Target, bacteriophage lambda head decoration protein D from Desulfovibrio: MSKVTAHSYEFGLRFSELVIHEIDTRYSREKVMLAASCGDLGFGTVLTRDADGNYTALKEADGTLGDAKAVLIQTAPNADAPQEVTVLRGYAIINKNKLLFDSSVVKKDEAVQALHDLGFAIRAIEEVEDDV

Starting antibody Fv, numbered sequentially along each chain: VH: QVQLVQSGAEVKKPGASVKVSCKASGYSLEDSSVNWMRQAPGQGLEWMGWIIELFRITKYADKFQGRVTFTLDTSISTAYMELSRLRSDDTAVYYCARAEVETSYIDYWGQGTLVTVSS VL: DVVMTQSPLSLPVTLGQPASISCRSSQSVLDEKGDIRLHWYLQKPGQSPQLLIYKASNRFSGVPDRFSGSGSGTDFTLKISRVEAEDVGVYYCMQDRGFPYTFGQGTKLEIK

Predicted structure:
């Protein structure tokens, strides 16, 4: 039905809003495993990697920010088992205004700096409505 | 004006190394890649790779992997290409060229540096 | 590697007449943004290459409007509507869709 077509088109538009440029998708993208029961994660979610090598949303606890490792470039519904997802690992220009953070994250600028240190280039692009 | 000015011609023996410089003016190296190409006498163009300061990454064409090193000194707006273990078939004109990171196409080229490798 | 194949390799042309150069890629050069990663360069005698056309059909700054590019898929064409003496040189198509970036063999344009 048309839902699949509409979903694919919507993915492309959100992708171009977050990801301004990739030098080569072989460098910038990686398939990784999300941990089981890590909740519903949205496109642009900043992720960390746990001790088992599984990815979860980046979180901040007791004033300590986790270690930002990737940016999710798909949606991922909560699942009872680990699931394979595609992430950006660096080597891309991203619009930081389109990143998503878990509600626990206060130190967003530190997370963005950590992404920069991984080889992301960070821009802040404000969306301007079309002229009428 | 965007300009890339390369170091002068070099004559080398097989087994030696060569380091070619490429000084950029009229734009910022931080927003651009520096691409390196070569052209053997009477032959076509061959891409060797690029270096991108913005992402702190280099890419070498597989043919040159292990023999070539690209570096940048952004304080003097200069890129370098070093090719080691030279062979006679490395004789070529070597070019640096700019691509803006966002558009990625190579637009402005240096004047070229002839490297001659002979016994 | 993406192989870029040009034809003809030698192109003698009478001044004022049109010229056409073909370039074929061994695989698609369309990127995820919908850009055609195919570019045309001219290397005049004794000079370094200069960009003429980027992304298949866009004239670079300062390039005369007698130059045009077209094509899609794997087949691309560079056209010169009226050849001038300053157009002499070797024309290269180039793809930067995938690593390594590759050039065609070149088409030598000469005035006959």
């Amino acid at each position: 039905m048309s839902k699949v077509t509409a979903h694919s088109y919507e993915f492309g538009l959100r992708f171009s809003e977050l990801v301004i440029h990739e030098i080569d998708t072989r460098y910038s993208r990686e398939k990784v495993m999300l941990a089981a029961s890590c909740g519903d994660l949205g496109f642009g979610t900043v992720l960390t990697r746990d001790a088992d090598g599984n990815y979860t949303a980046l979180k901040e606890a007791d004033g300590t920010l986790g270690d930002a490792k990737a940016v999710l470039i798909q949606t991922a519904p909560n699942a009872d088992a680990p699931q394979e997802v595609t992430v950006l690992r660096g080597y891309a220009i991203i619009n930081k205004n389109k990143l998503l953070f878990d509600s626990s994250v206060v130190k967003k600028d530190e997370a963005v700096q950590a992404l920069h240190d991984l080889g992301f280039a960070i821009r802040a692009i404000e969306e301007v409505e079309d002229d009428v | 004006q965007v300009q890339l000015v390369q170091s002068g011609a070099e004559v080398k023996k097989p087994g030696a190394s060569v380091k070619v410089s490429c000084k950029a003016s009229g734009y910022s190296l931080e927003d651009s890649s520096v691409n390196w190409m070569r052209q053997a006498p009477g032959q076509g163009l061959e891409w060797m790779g690029w270096i991108i300061e913005l992402f702190r990454i280099t890419k070498y064409a597989d043919k040159f992997q292990g023999r070539v090193t690209f570096t940048l000194d952004t304080s003097i707006s200069t890129a370098y290409m070093e090719l080691s273990r030279l062979r006679s078939d490395d004789t070529a004109v070597y070019y640096c060229a700019r691509a803006e990171v966002e558009t990625s196409y190579i637009d402005y080229w240096g004047q070229g540096t002839l490297v001659t490798v002979s016994s | 590697d993406v192989v870029m194949t040009q034809s003809p390799l030698s192109l003698p042309v009478t001044l004022g007449q049109p010229a056409s150069i073909s370039c074929r890629s061994s695989q698609s050069v369309l990127d995820e943004k919908g850009d055609i990663r195919l570019h045309w360069y001219l290397q005049k005698p004794g000079q370094s290459p200069q960009l003429l056309i980027y992304k298949a059909s866009n004239r670079f700054s300062g390039v005369p409007d007698r130059f045009s590019g077209s094509g899609s898929g794997t087949d691309f064409t560079l056209k010169i509507s009226r050849v001038e003496a300053e157009d002499v040189g070797v024309y290269y198509c180039m793809q930067d869709r995938g690593f390594p970036y590759t050039f065609g063999q070149g088409t030598k344009l000469e005035i006959k």

All structures, and all gains, losses and neutral effects reported here, were computed rather than measured.

## Variant 1

VH I52F/V101N and VL K33H were introduced into the starting design, whose contacts were unknown because it could not be placed reliably on the target. With these substitutions, the target was predicted to be held more weakly. The placement remained too uncertain to show why.

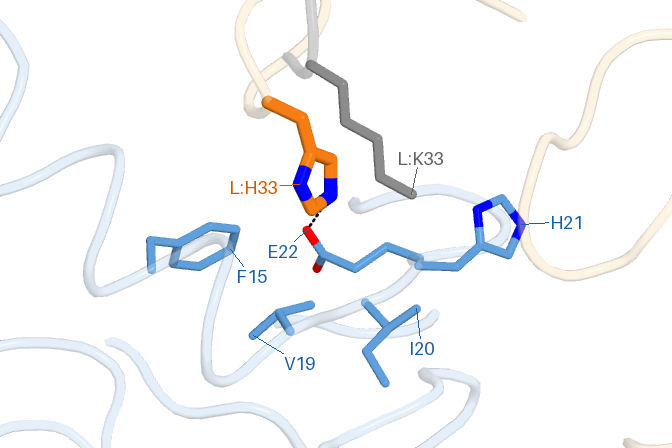
VL K33H is shown near target F15, H21 and E22, with the old side chain gray, the new one orange and target residues blue. These views use one predicted model apiece and draw its polar contacts as dashes; only those that persist from model to model count as bonds in the text.

## Variant 2

VH R56W replaced a positive CDR-H2 side chain with a bulky aromatic one. According to the prediction, this variant bound worse than the starting design. No contacts could be assigned to the tryptophan.

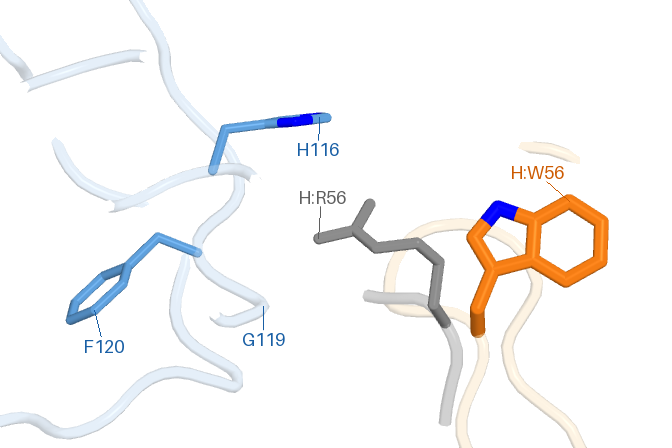
VH R56W is shown with target H116, G119 and F120.

## Variant 3

VH R56G/V101L/S104G and VL G98S removed two side chains, enlarged a third and added a serine to CDR-L3. Computed binding dropped. The new glycines may have loosened their loops, but no dependable structure supported this.

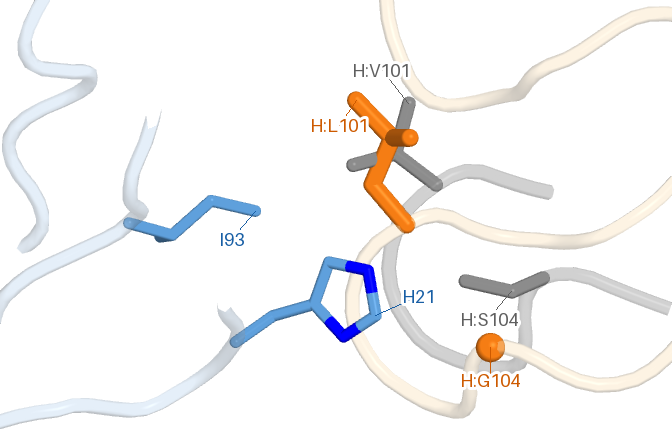
VH V101L/S104G is shown with target H21 and I93.

## Variant 4

VH L54S/K59S/E102K shortened two CDR-H2 side chains and reversed a charge in CDR-H3. The binder showed a loss in predicted affinity. Its position on the target stayed unresolved, as did the cause.

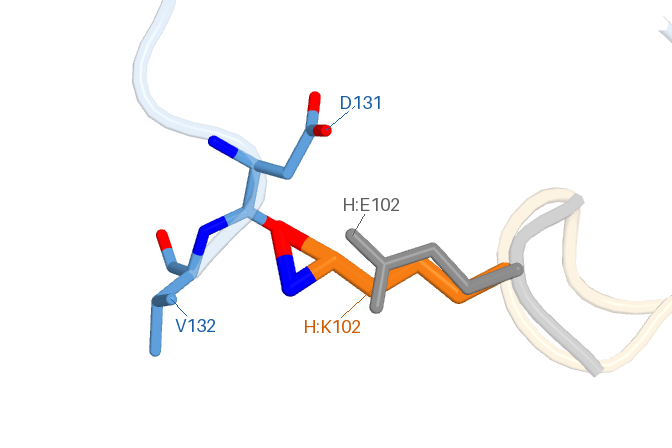
VH E102K is shown with target D131 and V132, with the old binder overlaid on the new pose.

## Variant 5

VH K59R exchanged one positive CDR-H2 residue for another. The modelled interface was about as strong as before, and the substitution was not kept. The arginine lay against target Y27 and hydrogen-bonded to it, apparently with little net benefit.

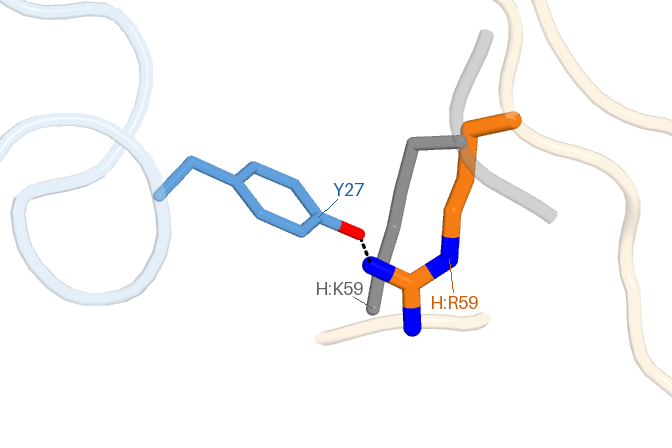
VH K59R is shown with target Y27.

## Variant 6

VH E100Q and VL K33Y/R37Y neutralized one charge in CDR-H3 and two in CDR-L1. This variant was expected to bind more loosely than the starting design. It gave no trustworthy contacts to explain the loss.

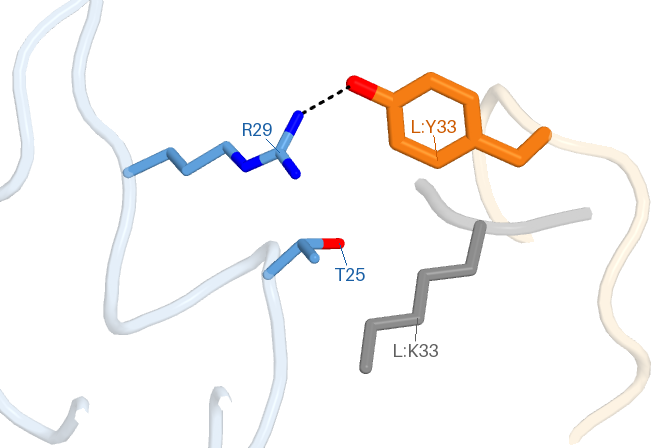
VL K33Y is shown with target T25 and R29, with the old binder overlaid on the new pose.

## Variant 7

VH L54G removed a hydrophobic side chain from CDR-H2. The predicted hold on the target weakened. Lost nonpolar surface or added flexibility could have been responsible, although the binding geometry was uncertain.

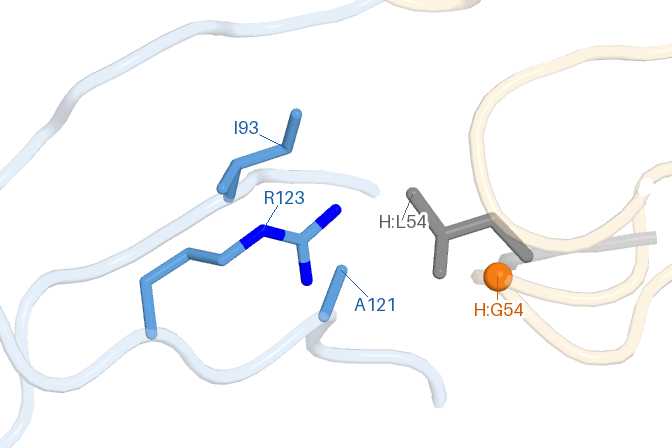
VH L54G is shown with target I93, A121 and R123.

## Variant 8

VH I52W/S104V added hydrophobic bulk to CDR-H2 and CDR-H3. The variant was predicted to bind worse than the starting design, again without a reliable placement. Both variants with an aromatic at VH 52 had lost ground, but neither isolated that substitution.

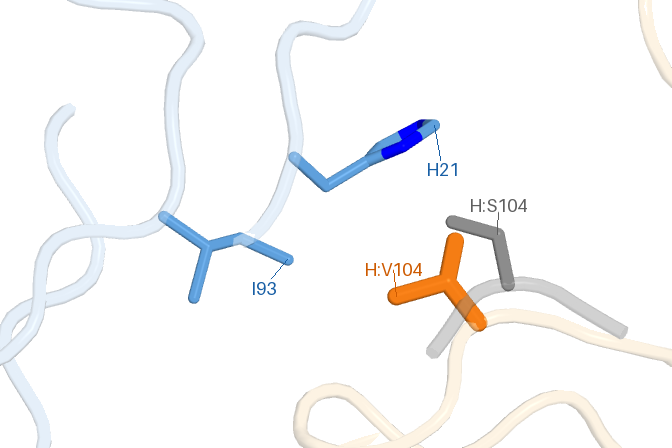
VH S104V is shown with target H21 and I93, with the old binder overlaid on the new pose.

## Variant 9

VL K33Y alone replaced a CDR-L1 lysine whose contacts were undefined. Computed binding rose, and this became the best design so far. The tyrosine rested against target F15 and E22 and hydrogen-bonded to E22, so its rigid ring and hydroxyl may have helped anchor the loop. The loss in variant 6 therefore probably involved one or both of the accompanying substitutions.

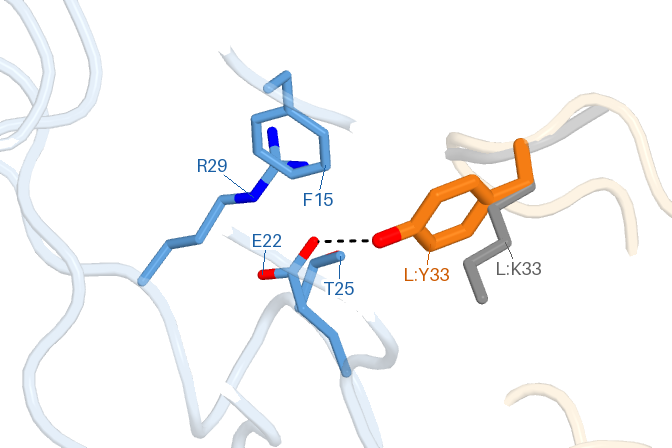
VL K33Y is shown with target F15, E22, T25 and R29, with the old binder overlaid on the new pose.

## Variant 10

VH T103K and VL E32D/G98D were added to variant 9. VH T103 had no stable contact, VL E32 lay against and hydrogen-bonded to target T25, and VL G98 only grazed target R26. Predicted affinity increased, and all three were carried forward.

VL D98 formed a salt bridge with target R26, a plausible but not isolated source of the gain. The shorter VL D32 retained just the hydrogen bond, VH K103 made no lasting contact, and VL Y33 lost its packing against target F15.

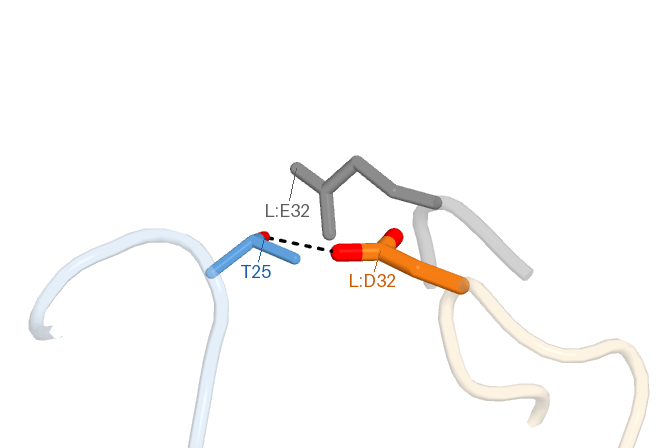
VL E32D is shown with target T25.

## Variant 11

VL D35N/D96N converted two aspartates, neither in steady contact with the target, into neutral amides. The modelled interface strengthened, and both were kept. Neither asparagine engaged the target consistently, so contacts did not explain the gain. Reduced negative charge or altered loop shape may have contributed.

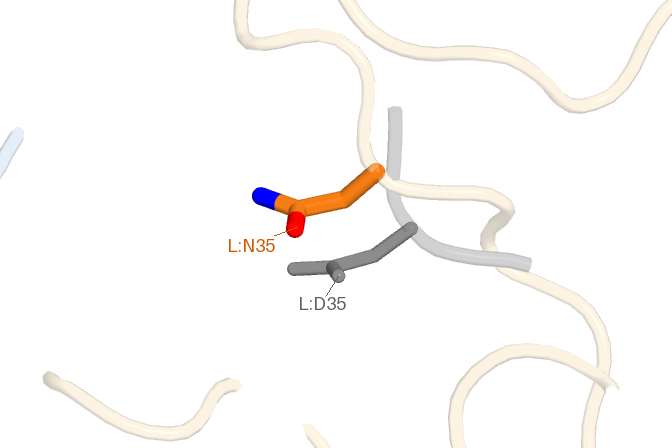
VL D35N is shown with no target residue close enough to be drawn.

## Variant 12

VH S33A/I57M/E102I/I106V was built on variant 11. VH I57 had touched target Y27 and Y91, while VH E102 lay against target H21 and I93 and formed a salt bridge with R123. The other two had no stable contacts. The variant was expected to bind more tightly and became the best design so far.

VH M57 and I102 kept their predecessors' packing partners, and VH A33 and V106 remained unengaged. Target R123 now paired with VH D31 instead. Isoleucine may have suited the nonpolar surface at target I93 better than glutamate, although the four effects were not separated.

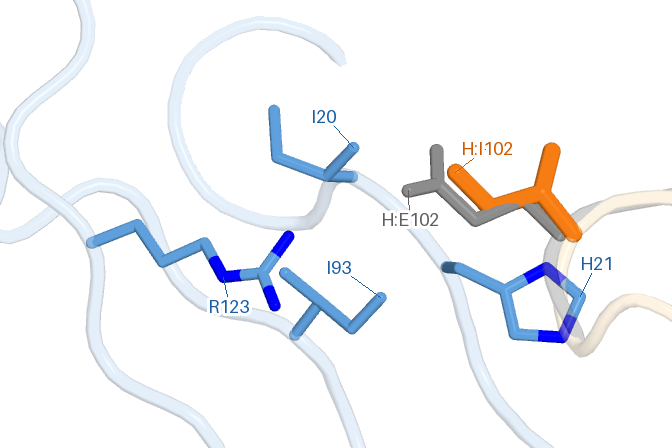
VH E102I is shown with target I20, H21, I93 and R123.

## Variant 13

VH M57I/S104D was combined with VL F99P. VH M57 had contacted target Y27 and Y91, VH S104 had brushed target H21, and VL F99 had rested on target Y27. The target was predicted to be held more weakly than by variant 12.

VH I57 reached only target Y91, VL P99 scarcely met target Y27, and VH K59 lost its hydrogen bond to that tyrosine. VH D104 skimmed target H21 and I23. Poorer enclosure of target Y27 was a likely cause, though VH I57 had reached it in variant 11.

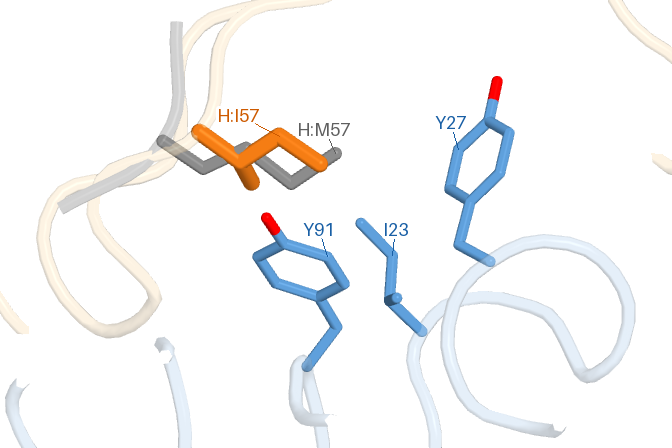
VH M57I is shown with target I23, Y27 and Y91.

## Variant 14

This variant carried VH W50M/R56N/I102L and VL F99I. In that order, the old residues had contacted target I23, H116 (including hydrogen bonds), H21 with I93, and Y27. According to the prediction, it bound far worse than the best design so far.

VH M50 lost steady contact, VH N56 only grazed target D117, and VH L102 kept target H21 but not I93. VL I99 still met target Y27, but VL R97 lost its backbone hydrogen bond to target R26, along with their like-charge proximity. New packing of VH M57 on target I23 and VH K59 on target Y27 apparently could not offset the combined losses.

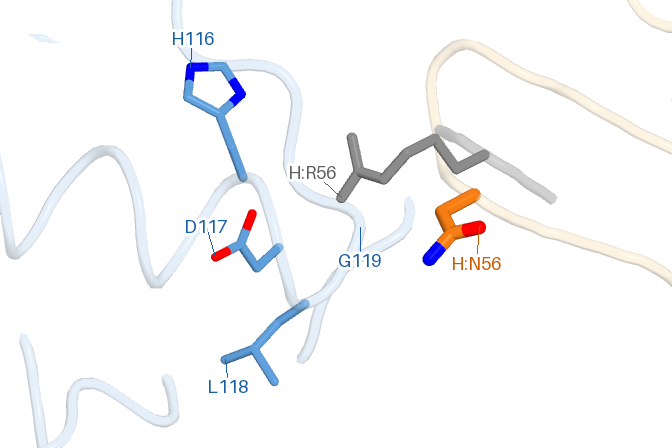
VH R56N is shown with target H116, D117, L118 and G119.

## Variant 15

VH L54Y/F55I and VL F99W altered three hydrophobic contacts. VH L54 had touched target I93 and A121, VH F55 had spanned target I23, Y91, A92, I93 and A121, and VL F99 had met target Y27. Computed binding dropped sharply.

VH Y54 and VL W99 kept the same partners, but VH I55 reached only target I23 and Y91. VH M57 and K59 also lost their contacts with target Y27, and VH I102 with target I93. The broad phenylalanine ring probably fitted this patch better, although the two enlarged residues could also have displaced their neighbours.

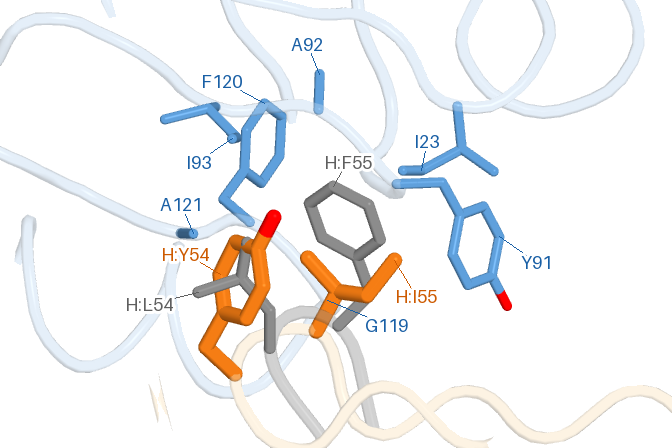
VH L54Y/F55I is shown with target I23, Y91, A92, I93 and A121.

## Variant 16

VH I102L and VL Y33V replaced the isoleucine lying against target H21 and I93 and the tyrosine hydrogen-bonded to target E22. The binder showed a large loss in predicted affinity relative to variant 12.

VH L102 again touched only target H21, suggesting that side-chain branching mattered for reaching I93. VL V33, short and lacking a hydroxyl, made no stable contact. Either change could have dominated.

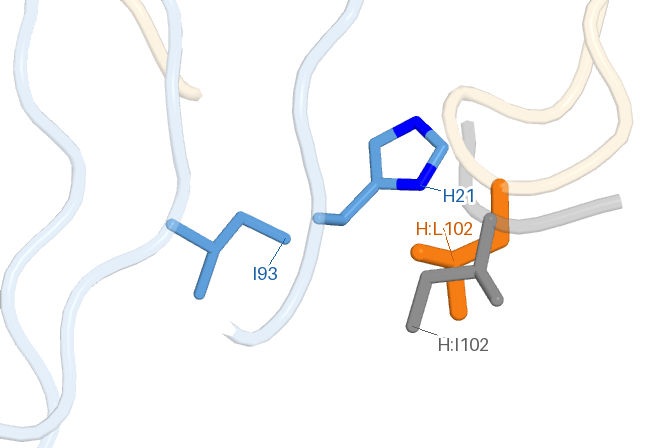
VH I102L is shown with target H21 and I93.

## Variant 17

VH R56L replaced an arginine that lay against target H116 and hydrogen-bonded to its backbone and side chain. The modelled interface remained about as strong, and the substitution was not kept. The leucine settled against target D117 instead. The hydrogen bonds were thus either of little net value or offset by the new packing.

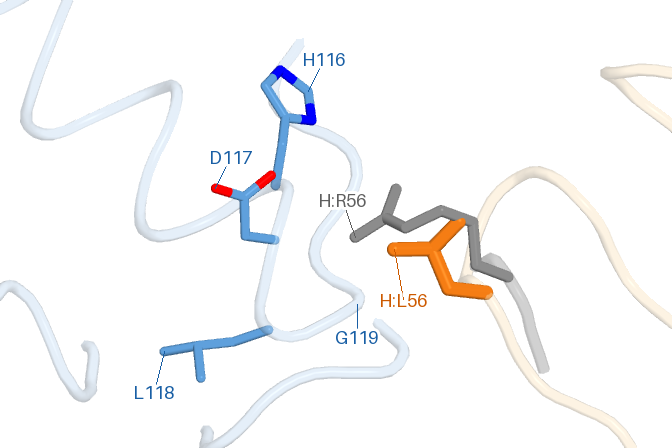
VH R56L is shown with target H116, D117, L118 and G119.

## Final design and target preferences

Variant 12 was the best overall and was predicted to bind far better than the starting design, with moderate confidence in its interface. It carried VH S33A/I57M/E102I/T103K/I106V and VL E32D/K33Y/D35N/D96N/G98D.

Final sequence: VH: QVQLVQSGAEVKKPGASVKVSCKASGYSLEDSAVNWMRQAPGQGLEWMGWIIELFRMTKYADKFQGRVTFTLDTSISTAYMELSRLRSDDTAVYYCARAEVIKSYVDYWGQGTLVTVSS VL: DVVMTQSPLSLPVTLGQPASISCRSSQSVLDDYGNIRLHWYLQKPGQSPQLLIYKASNRFSGVPDRFSGSGSGTDFTLKISRVEAEDVGVYYCMQNRDFPYTFGQGTKLEIK

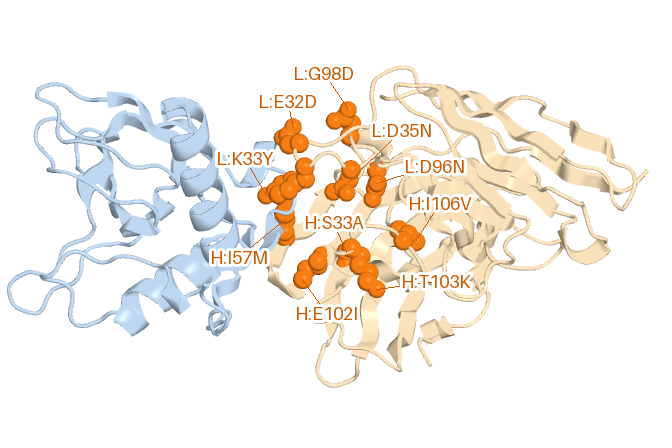
The final complex is shown with the target pale blue, the binder pale orange and side chains that differ from the start as orange spheres.

The predictions favored a closely fitted hydrophobic surface over target I23, Y91, A92, I93 and A121. It was supplied by aromatic VH W50 and F55 and aliphatic VH I52, L54 and I102. They also favored surrounding target Y27 with nonpolar VH M57 and VL F99 and a hydrogen-bond donor at VH 59.

Around this core, the preferred design offered a tyrosine at VL 33 to target E22, the only substitution shown to improve predicted binding on its own. Aspartates at VL 98 and VH 31 paired with target R26 and R123, and VL D32 hydrogen-bonded to target T25. Backbone hydrogen bonds linked VH V101 to target H21 and VL R97 to target R26. VH 56 accepted either arginine or leucine.

The predictions disfavored VH L54G and R56W individually in the starting design. They also argued against giving up the rings at VH 50, VH 55 or VL 33, placing leucine at VH 102, or placing proline at VL 99, although that evidence came only from combined substitutions.